# Mutational analysis of a minibinder against a bacterial mRNA interferase

The target is a bacterial mRNA interferase, a type of toxin that cleaves messenger RNA.

Target sequence: MRPATAEPTGIRRGDVLWINCDPSVGVEPRKTRTCVVVSNDIANEFGAAITVVPTQAFSAERRSRSYMVDLRRPRSTLDEPRVANASMIMTYDRARVVSRAGRLHTDALRALDRALSLHLGLAPP

Starting 84-residue binder: MTKQLERLFKRLEKLNPELFEYAKSVYDLRMKHAKTKAEREEVNDDYFDASSRVLSHKEPEENKRIVKIVKKEIEADLKRVLAQ

A model of the two together, with the target as the first chain:
Amino acid sequence: MRPATAEPTGIRRGDVLWINCDPSVGVEPRKTRTCVVVSNDIANEFGAAITVVPTQAFSAERRSRSYMVDLRRPRSTLDEPRVANASMIMTYDRARVVSRAGRLHTDALRALDRALSLHLGLAPP
Amino acid sequence: MTKQLERLFKRLEKLNPELFEYAKSVYDLRMKHAKTKAEREEVNDDYFDASSRVLSHKEPEENKRIVKIVKKEIEADLKRVLAQ
Repeated sequence: MRPATAEPTGIRRGDVLWINCDPSVGVEPRKTRTCVVVSNDIANEFGAAITVVPTQAFSAERRSRSYMVDLRRPRSTLDEPRVANASMIMTYDRARVVSRAGRLHTDALRALDRALSLHLGLAPP
Repeated sequence: MTKQLERLFKRLEKLNPELFEYAKSVYDLRMKHAKTKAEREEVNDDYFDASSRVLSHKEPEENKRIVKIVKKEIEADLKRVLAQ
């Protein structure tokens, strides 16, 4: 008999997690989605919450948007082609984390940093 | 239906035909009720994520647990669309 699935530990910026986004309102993500962790690692280690952006299935149309970041291999470890939606920033309690899905490599995470800065009106990183 | 979801559905059908049939029937019903491009994209995204989640958990006992969860999510979908 296998042991029960443990909750993910060691969450770091750039990890991709399955997150239970429900309950939600309006245009907020719904259901369980893959999300990229964008909170800093001090917050990730010591905080009760994590800040994330959801992913969606890749399409050329989605990729063309300035707030969408291409996560197709080799830019991430993800099994299916996806984009990260930097315009949909959410902060969730860690209890919403279901499991790991993968992680972003450095170039995707740098692209995501630029998309986040643009969306939030911050100086480019 | 997107090409990507089509591929996932074919893989899901091989892995778990019963779950596939249920997922496909509720997918079709939601698509019938979708009135906008955004609504149709949401249905495609919902079932892309549900399918990829099941397919990504390859260990038999973990897969069984994930299938049970996804079945409940699909059932909730069915209840919502039938209430419209």

The starting binder meets strands and loops of the target, mainly through its third helix. The target presents basic residues (Arg30, Lys31, Arg33, Arg82 and the helical Arg62), aromatic Trp18 and Phe58, and acidic Glu80.

All structures are computed, and every binding outcome is a prediction from a modeled interface, not a measurement. Each trial mutates the best design so far, called the reference.

## 1. R30W + F48Q + D49W

Binder Arg30, in helix 2, lies near the like-charged target Arg30 and Lys31. In helix 3, Phe48 rests against target Ala57, Glu80 and Arg82, while Asp49 touches Trp18 and forms salt bridges with Arg33 and Arg82.

The variant underperforms in silico by a wide margin and cannot be placed reliably. Lost charge pairing and packing may both contribute.

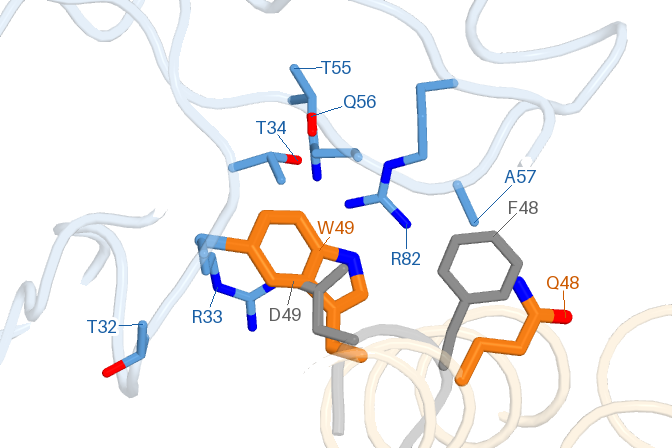
D49W and F48Q near target Arg33, Ala57 and Arg82, with old side chains gray, new ones orange and target residues blue. Throughout, dashed lines are the polar contacts of just the one model drawn; the text follows the consensus of the predictions, so the two can differ.

## 2. F48V

Binder Phe48, against target Ala57, Glu80 and Arg82, becomes valine.

Predicted binding is reduced, and the pose is uncertain. Valine may be too short for this space, and its β-branching suits helices poorly.

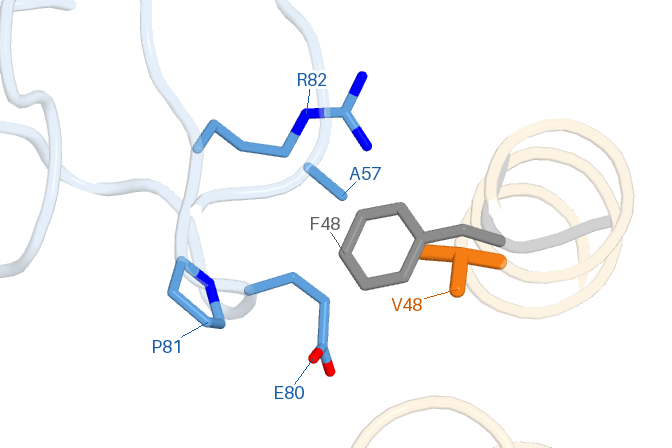
F48V beside target Ala57, Glu80 and Arg82.

## 3. E13K + L15E

Binder Glu13 and Leu15, in helix 1, make no lasting target contact.

The variant underperforms in silico and has no dependable pose. Interface contacts do not explain this; a charge replacing leucine might disturb the binder's fold.

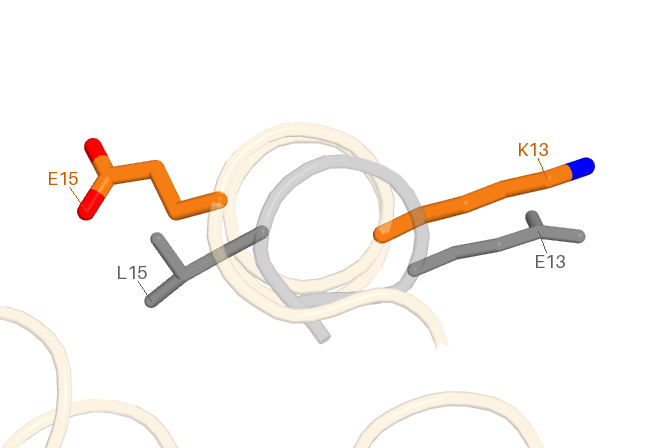
E13K and L15E, with no target residue near enough to draw.

## 4. Q4Y + D45E

Binder Gln4, in helix 1, hydrogen-bonds to the backbone of target Phe58. Asp45, in helix 3, hydrogen-bonds to target Arg33 and Gln56 and pairs with Arg62.

Predicted binding is greatly improved, making this the reference. Tyr4 lies against target Phe58 and Pro81. Glu45 keeps the Arg33 and Arg62 interactions, packs against Gln56 and hydrogen-bonds to the Ala57 backbone. Aromatic packing and the acid's longer reach are both plausible contributors.

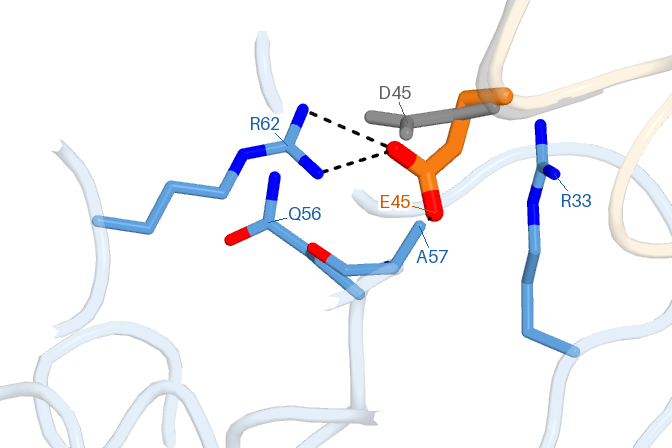
D45E among target Arg33, Gln56, Ala57 and Arg62.

## 5. D46E + D49Q

Binder Asp46, in helix 3, pairs with target Arg30 and Arg33 and touches Lys31. Nearby Asp49 bridges target Arg33 and Arg82.

Predicted binding is sharply reduced, with no reliable placement. One acid is lengthened and the other neutralized, and either change could disrupt the arginine pairing.

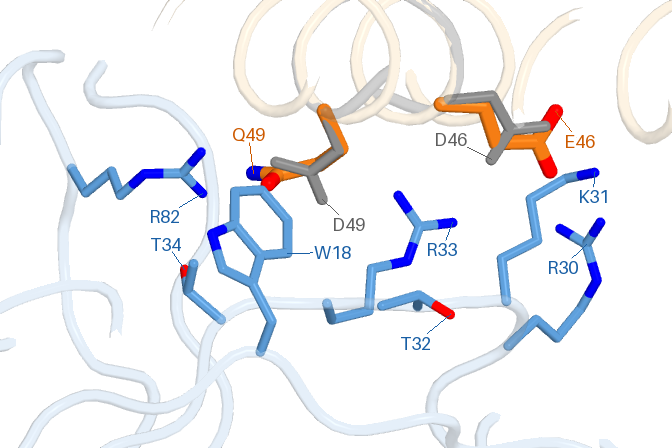
D49Q and D46E laid onto the earlier design's pose, near target Arg30, Arg33 and Arg82.

## 6. D49W + S52H + R53I

Along binder helix 3, all three original residues touch target Trp18. Asp49 also pairs with target Arg33 and Arg82, Ser52 hydrogen-bonds to Arg82, and Arg53 contacts Thr32.

This combination underperforms heavily in silico, leaving the pose unresolved. Larger rings may crowd the surface while the Asp49 charge is lost.

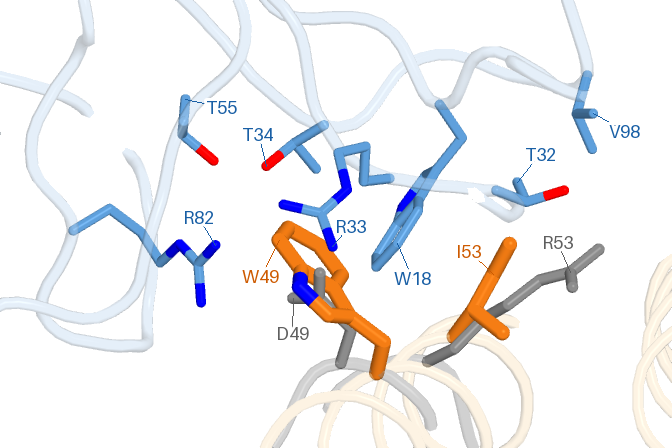
D49W and R53I near target Trp18, Thr32, Arg33 and Arg82.

## 7. D46E + D49N

Binder Asp46, paired with target Arg30 and Arg33, again becomes glutamate. Asp49, paired with Arg33 and Arg82, becomes its similarly sized amide.

Predicted binding is again much reduced, and the pose is undetermined. Shape alone may not suffice at position 49, although D46E could share responsibility.

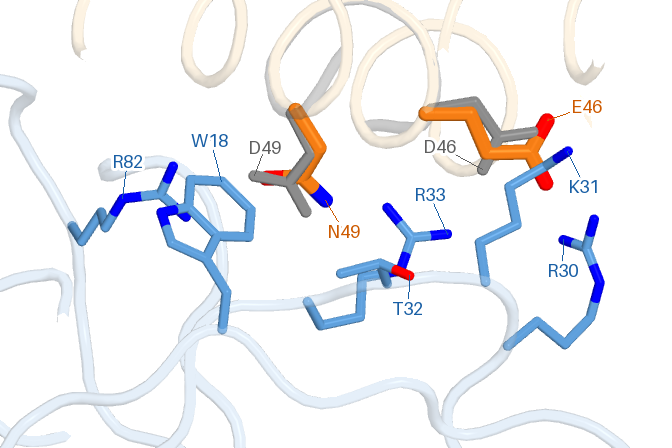
D49N and D46E laid onto the earlier design's pose, near target Lys31, Arg33 and Arg82.

## 8. Y4Q

Binder Tyr4, resting on target Phe58 and Pro81, reverts to glutamine while Glu45 stays.

The reversion strongly underperforms in silico and yields no trustworthy pose. In this background, the ring's packing apparently helps hold the binder, and Glu45 does not sustain the gain alone.

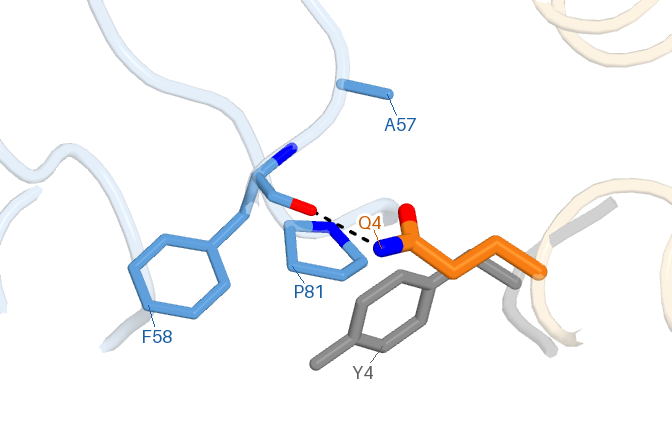
Y4Q beside target Ala57, Phe58 and Pro81.

## 9. Y4F + D49E + D77Q

Binder Tyr4 contacts target Phe58 and Pro81, and Asp49 pairs with Arg33 and Arg82. Asp77, in helix 4, forms a salt bridge with target Lys31.

Predicted binding is substantially reduced, without a settled pose. Glu49 keeps the charge but may overreach; removing the tyrosine hydroxyl or the Asp77 charge could also matter.

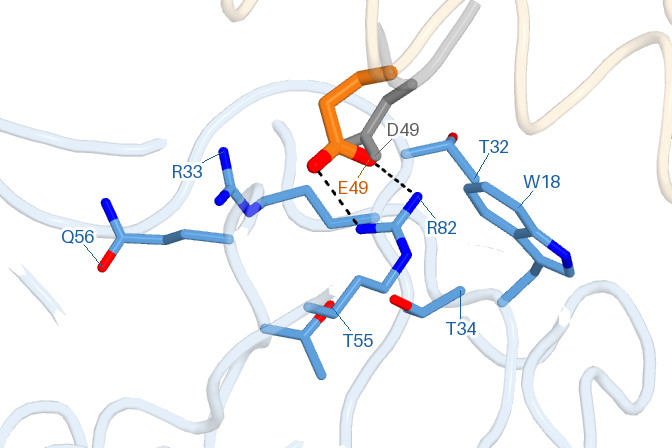
D49E near target Trp18, Arg33 and Arg82.

## 10. F48L + R53L + R80L

Binder Phe48 contacts target Ala57, Glu80 and Arg82, and Arg53 lies on Trp18 and Thr32. Binder Arg80, in helix 4, sits near the positive target Arg30 and Lys31.

The variant far outperforms the reference in silico and replaces it. Leu48 only grazes target Arg82, Leu53 retains the Trp18 and Thr32 packing, and Leu80 makes no stable contact. Binder His57 now reaches target Ser99, while Arg65 and Ile69 engage Val98. Helix 1 loses its contacts with target Phe58 and Glu80.

Less positive charge facing a basic surface, together with a shifted fit, may explain the gain, but no mutation is isolated.

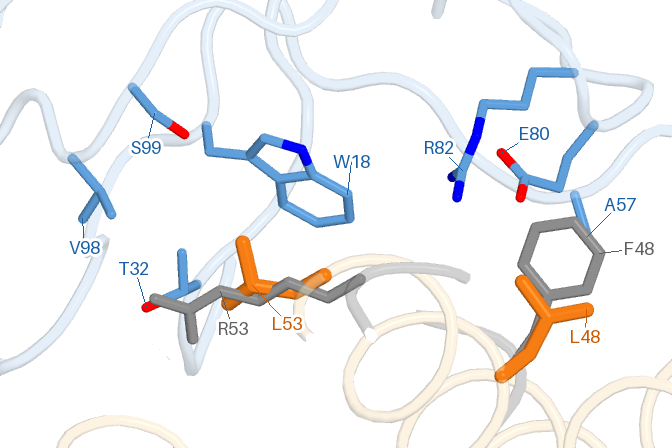
R53L and F48L near target Trp18, Thr32, Arg82 and Val98.

## 11. Y4Q

Binder Tyr4, now touching only target Pro81, reverts to glutamine.

Predicted binding is improved, and the variant becomes the reference. Gln4 keeps the Pro81 contact. Binder Arg7 and Leu8 engage target Glu80 as Ser52 loses its hydrogen bond there, and Glu45 gains a salt bridge to target Arg82.

The contrast with trial 8 suggests that tyrosine helps while it reaches Phe58. Without that contact, a more flexible side chain may let helix 1 settle better.

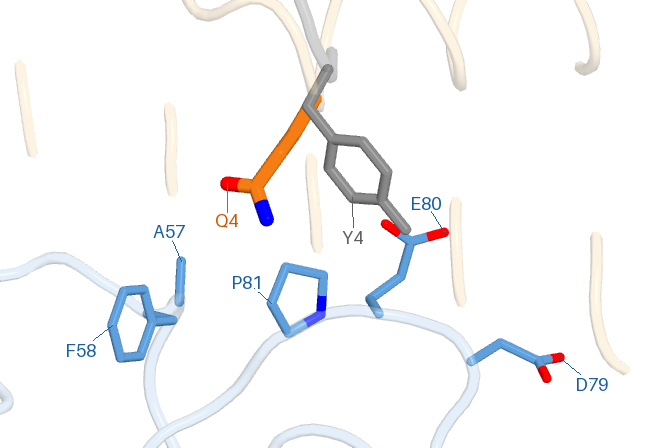
Y4Q near target Phe58, Glu80 and Pro81.

## 12. E62K

Binder Glu62, in helix 4, brushes target Ser99.

Predicted binding is essentially unchanged, so the reference stays. Lys62 makes no persistent contact, suggesting that charge matters little at this edge.

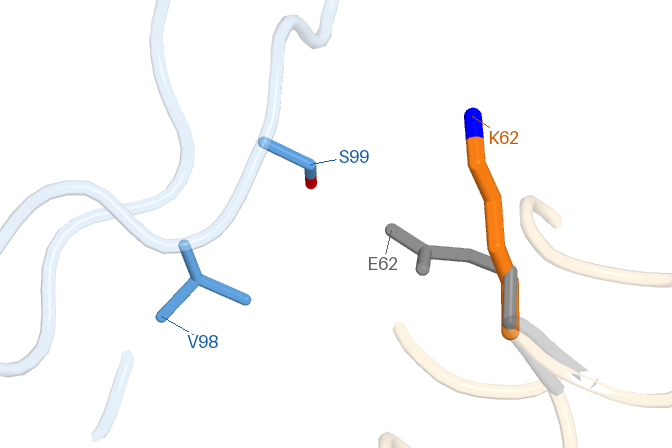
E62K near target Val98 and Ser99.

## 13. E45N + S56A + E73K

Binder Glu45 contacts target Gln56 and Ala57 and pairs with Arg62 and Arg82. Ser56, in helix 3, grazes target Trp18. Glu73, in helix 4, lies against target Lys31 and hydrogen-bonds to Thr32.

The variant underperforms severely in silico. Asn45 only skims target Ala57 and Arg62, Ala56 has no steady partner, and Lys73 turns to target Asn20 and Asp22. The binder's Asp46 loses target Arg33, and its Ile69 loses Val98. Removing acids from this basic surface probably costs more than the new contacts return.

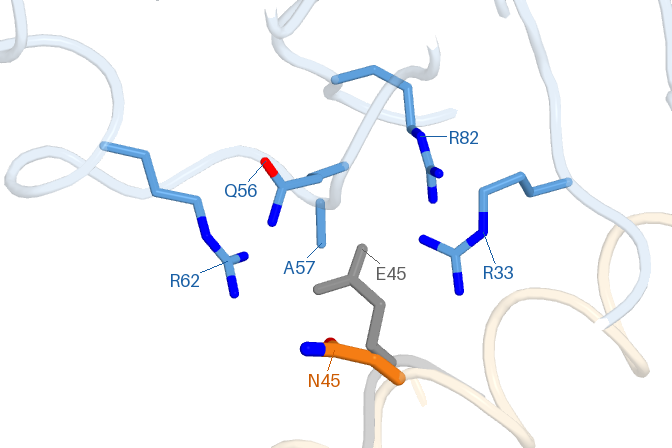
E45N among target Gln56, Ala57, Arg62 and Arg82.

## 14. R65M + D77Q

In binder helix 4, Arg65 hydrogen-bonds to the target Val98 backbone, and Asp77 pairs with Lys31.

Predicted binding is reduced. Met65 makes only glancing contact with target Val98, and Gln77 disengages. Binder Asp46 and Asp49 trade target Arg33 for Lys31, while Glu73 nears the like-charged target Asp22. Losing the helix 4 anchors may unsettle the central charge network.

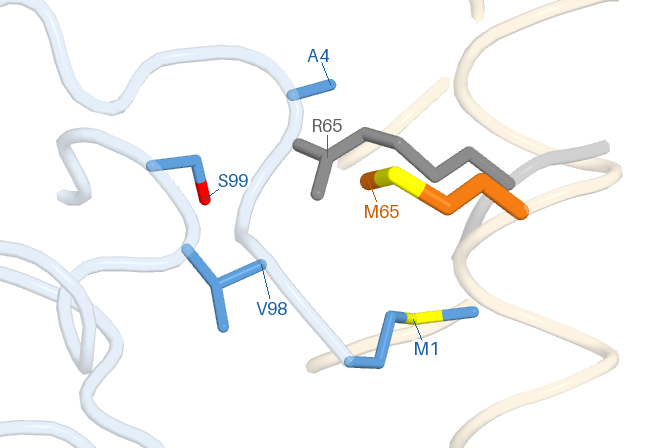
R65M near target Val98 and Ser99.

## 15. R7Y + L8F + L53I

Binder Arg7 forms a salt bridge with target Glu80, which Leu8 also touches. Leu53 covers target Trp18 and Thr32.

A large reduction in predicted binding follows. Tyr7 has no stable partner, Phe8 still meets Glu80, and Ile53 retains only Trp18. The missing salt bridge and poorer packing by the β-branched residue are possible causes.

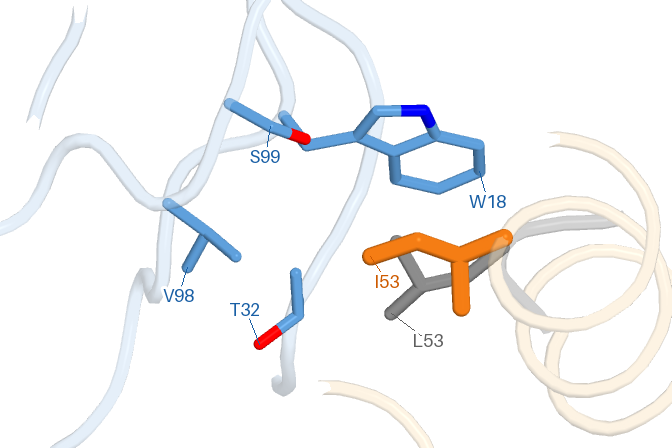
L53I near target Trp18 and Thr32.

## 16. D49G

Binder Asp49, paired with target Arg33 and Arg82, becomes glycine.

This single mutation greatly underperforms in silico. Gly49 scarcely contacts target Trp18, and new packing of binder Glu42 against target Arg30 does not compensate. The lost salt bridges are the likely cause, although glycine may also weaken the helix.

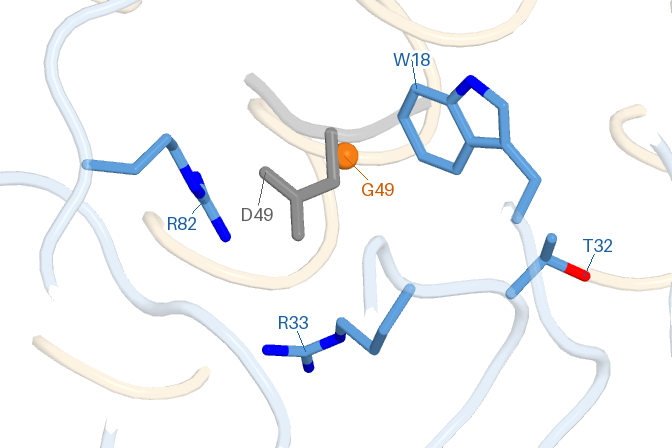
D49G near target Trp18, Arg33 and Arg82.

## 17. E62Q

Binder Glu62, in light contact with target Ser99, becomes glutamine.

Predicted binding remains about level, and the reference is retained. Gln62 has no lasting contact, and binder Arg7 loses its salt bridge to target Glu80. Position 62 appears tolerant, and the Arg7 bridge may be dispensable.

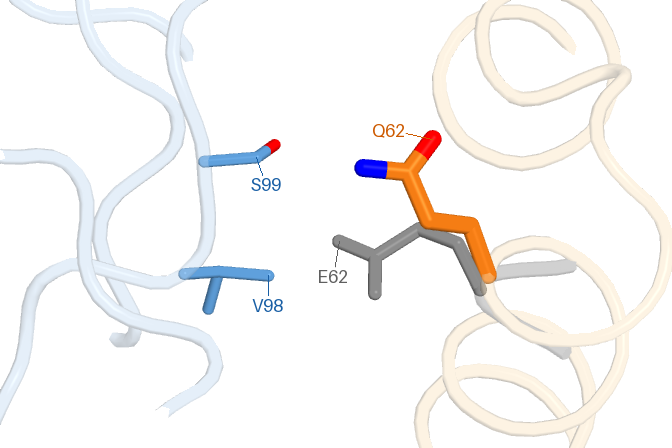
E62Q near target Val98 and Ser99.

## Final design and interface requirements

The best design comes from trial 11 and carries D45E + F48L + R53L + R80L relative to the start. It far outperforms the starting binder in silico, with a confidently modeled interface.

Final sequence: MTKQLERLFKRLEKLNPELFEYAKSVYDLRMKHAKTKAEREEVNEDYLDASSLVLSHKEPEENKRIVKIVKKEIEADLKLVLAQ

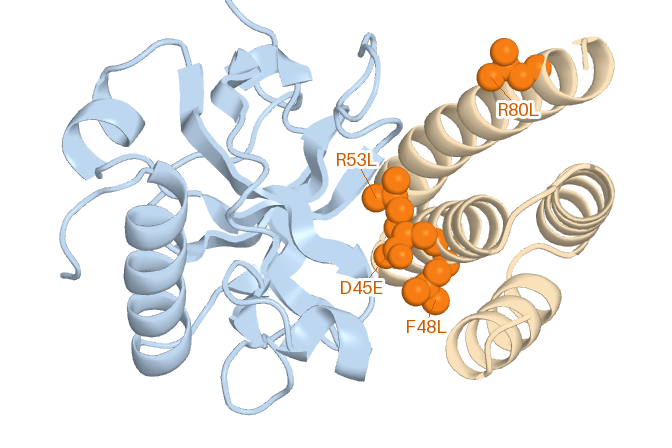
The final complex, with the target pale blue, the binder pale orange and side chains that differ from the start as orange spheres.

The predictions favor an acidic helix 3 facing the target's arginines. Binder Asp49, paired with target Arg33 and Arg82, has the strongest support: every variant replacing it fares far worse, although only glycine is tested alone. Binder Glu45 reaches target Arg62 and Arg82, Asp46 pairs with Arg30 and Arg33, and Glu42 with Arg30.

Around this center, the favored binder places Leu53 on target Trp18 and Thr32, with leucine also at positions 48 and 80; these three are supported only as a group. Binder Glu73 and Asp77 offer negative charge to target Lys31. The hydrogen-bonding His57 and Arg65 and the nonpolar Ile69 engage target Ser99 and Val98. Position 4 favors tyrosine when it reaches target Phe58 and glutamine in the final arrangement, while position 62 accepts acidic, basic or neutral polar residues.

The predictions argue against neutralizing the interface acids, placing positive charge opposite the basic patch, or using valine at position 48.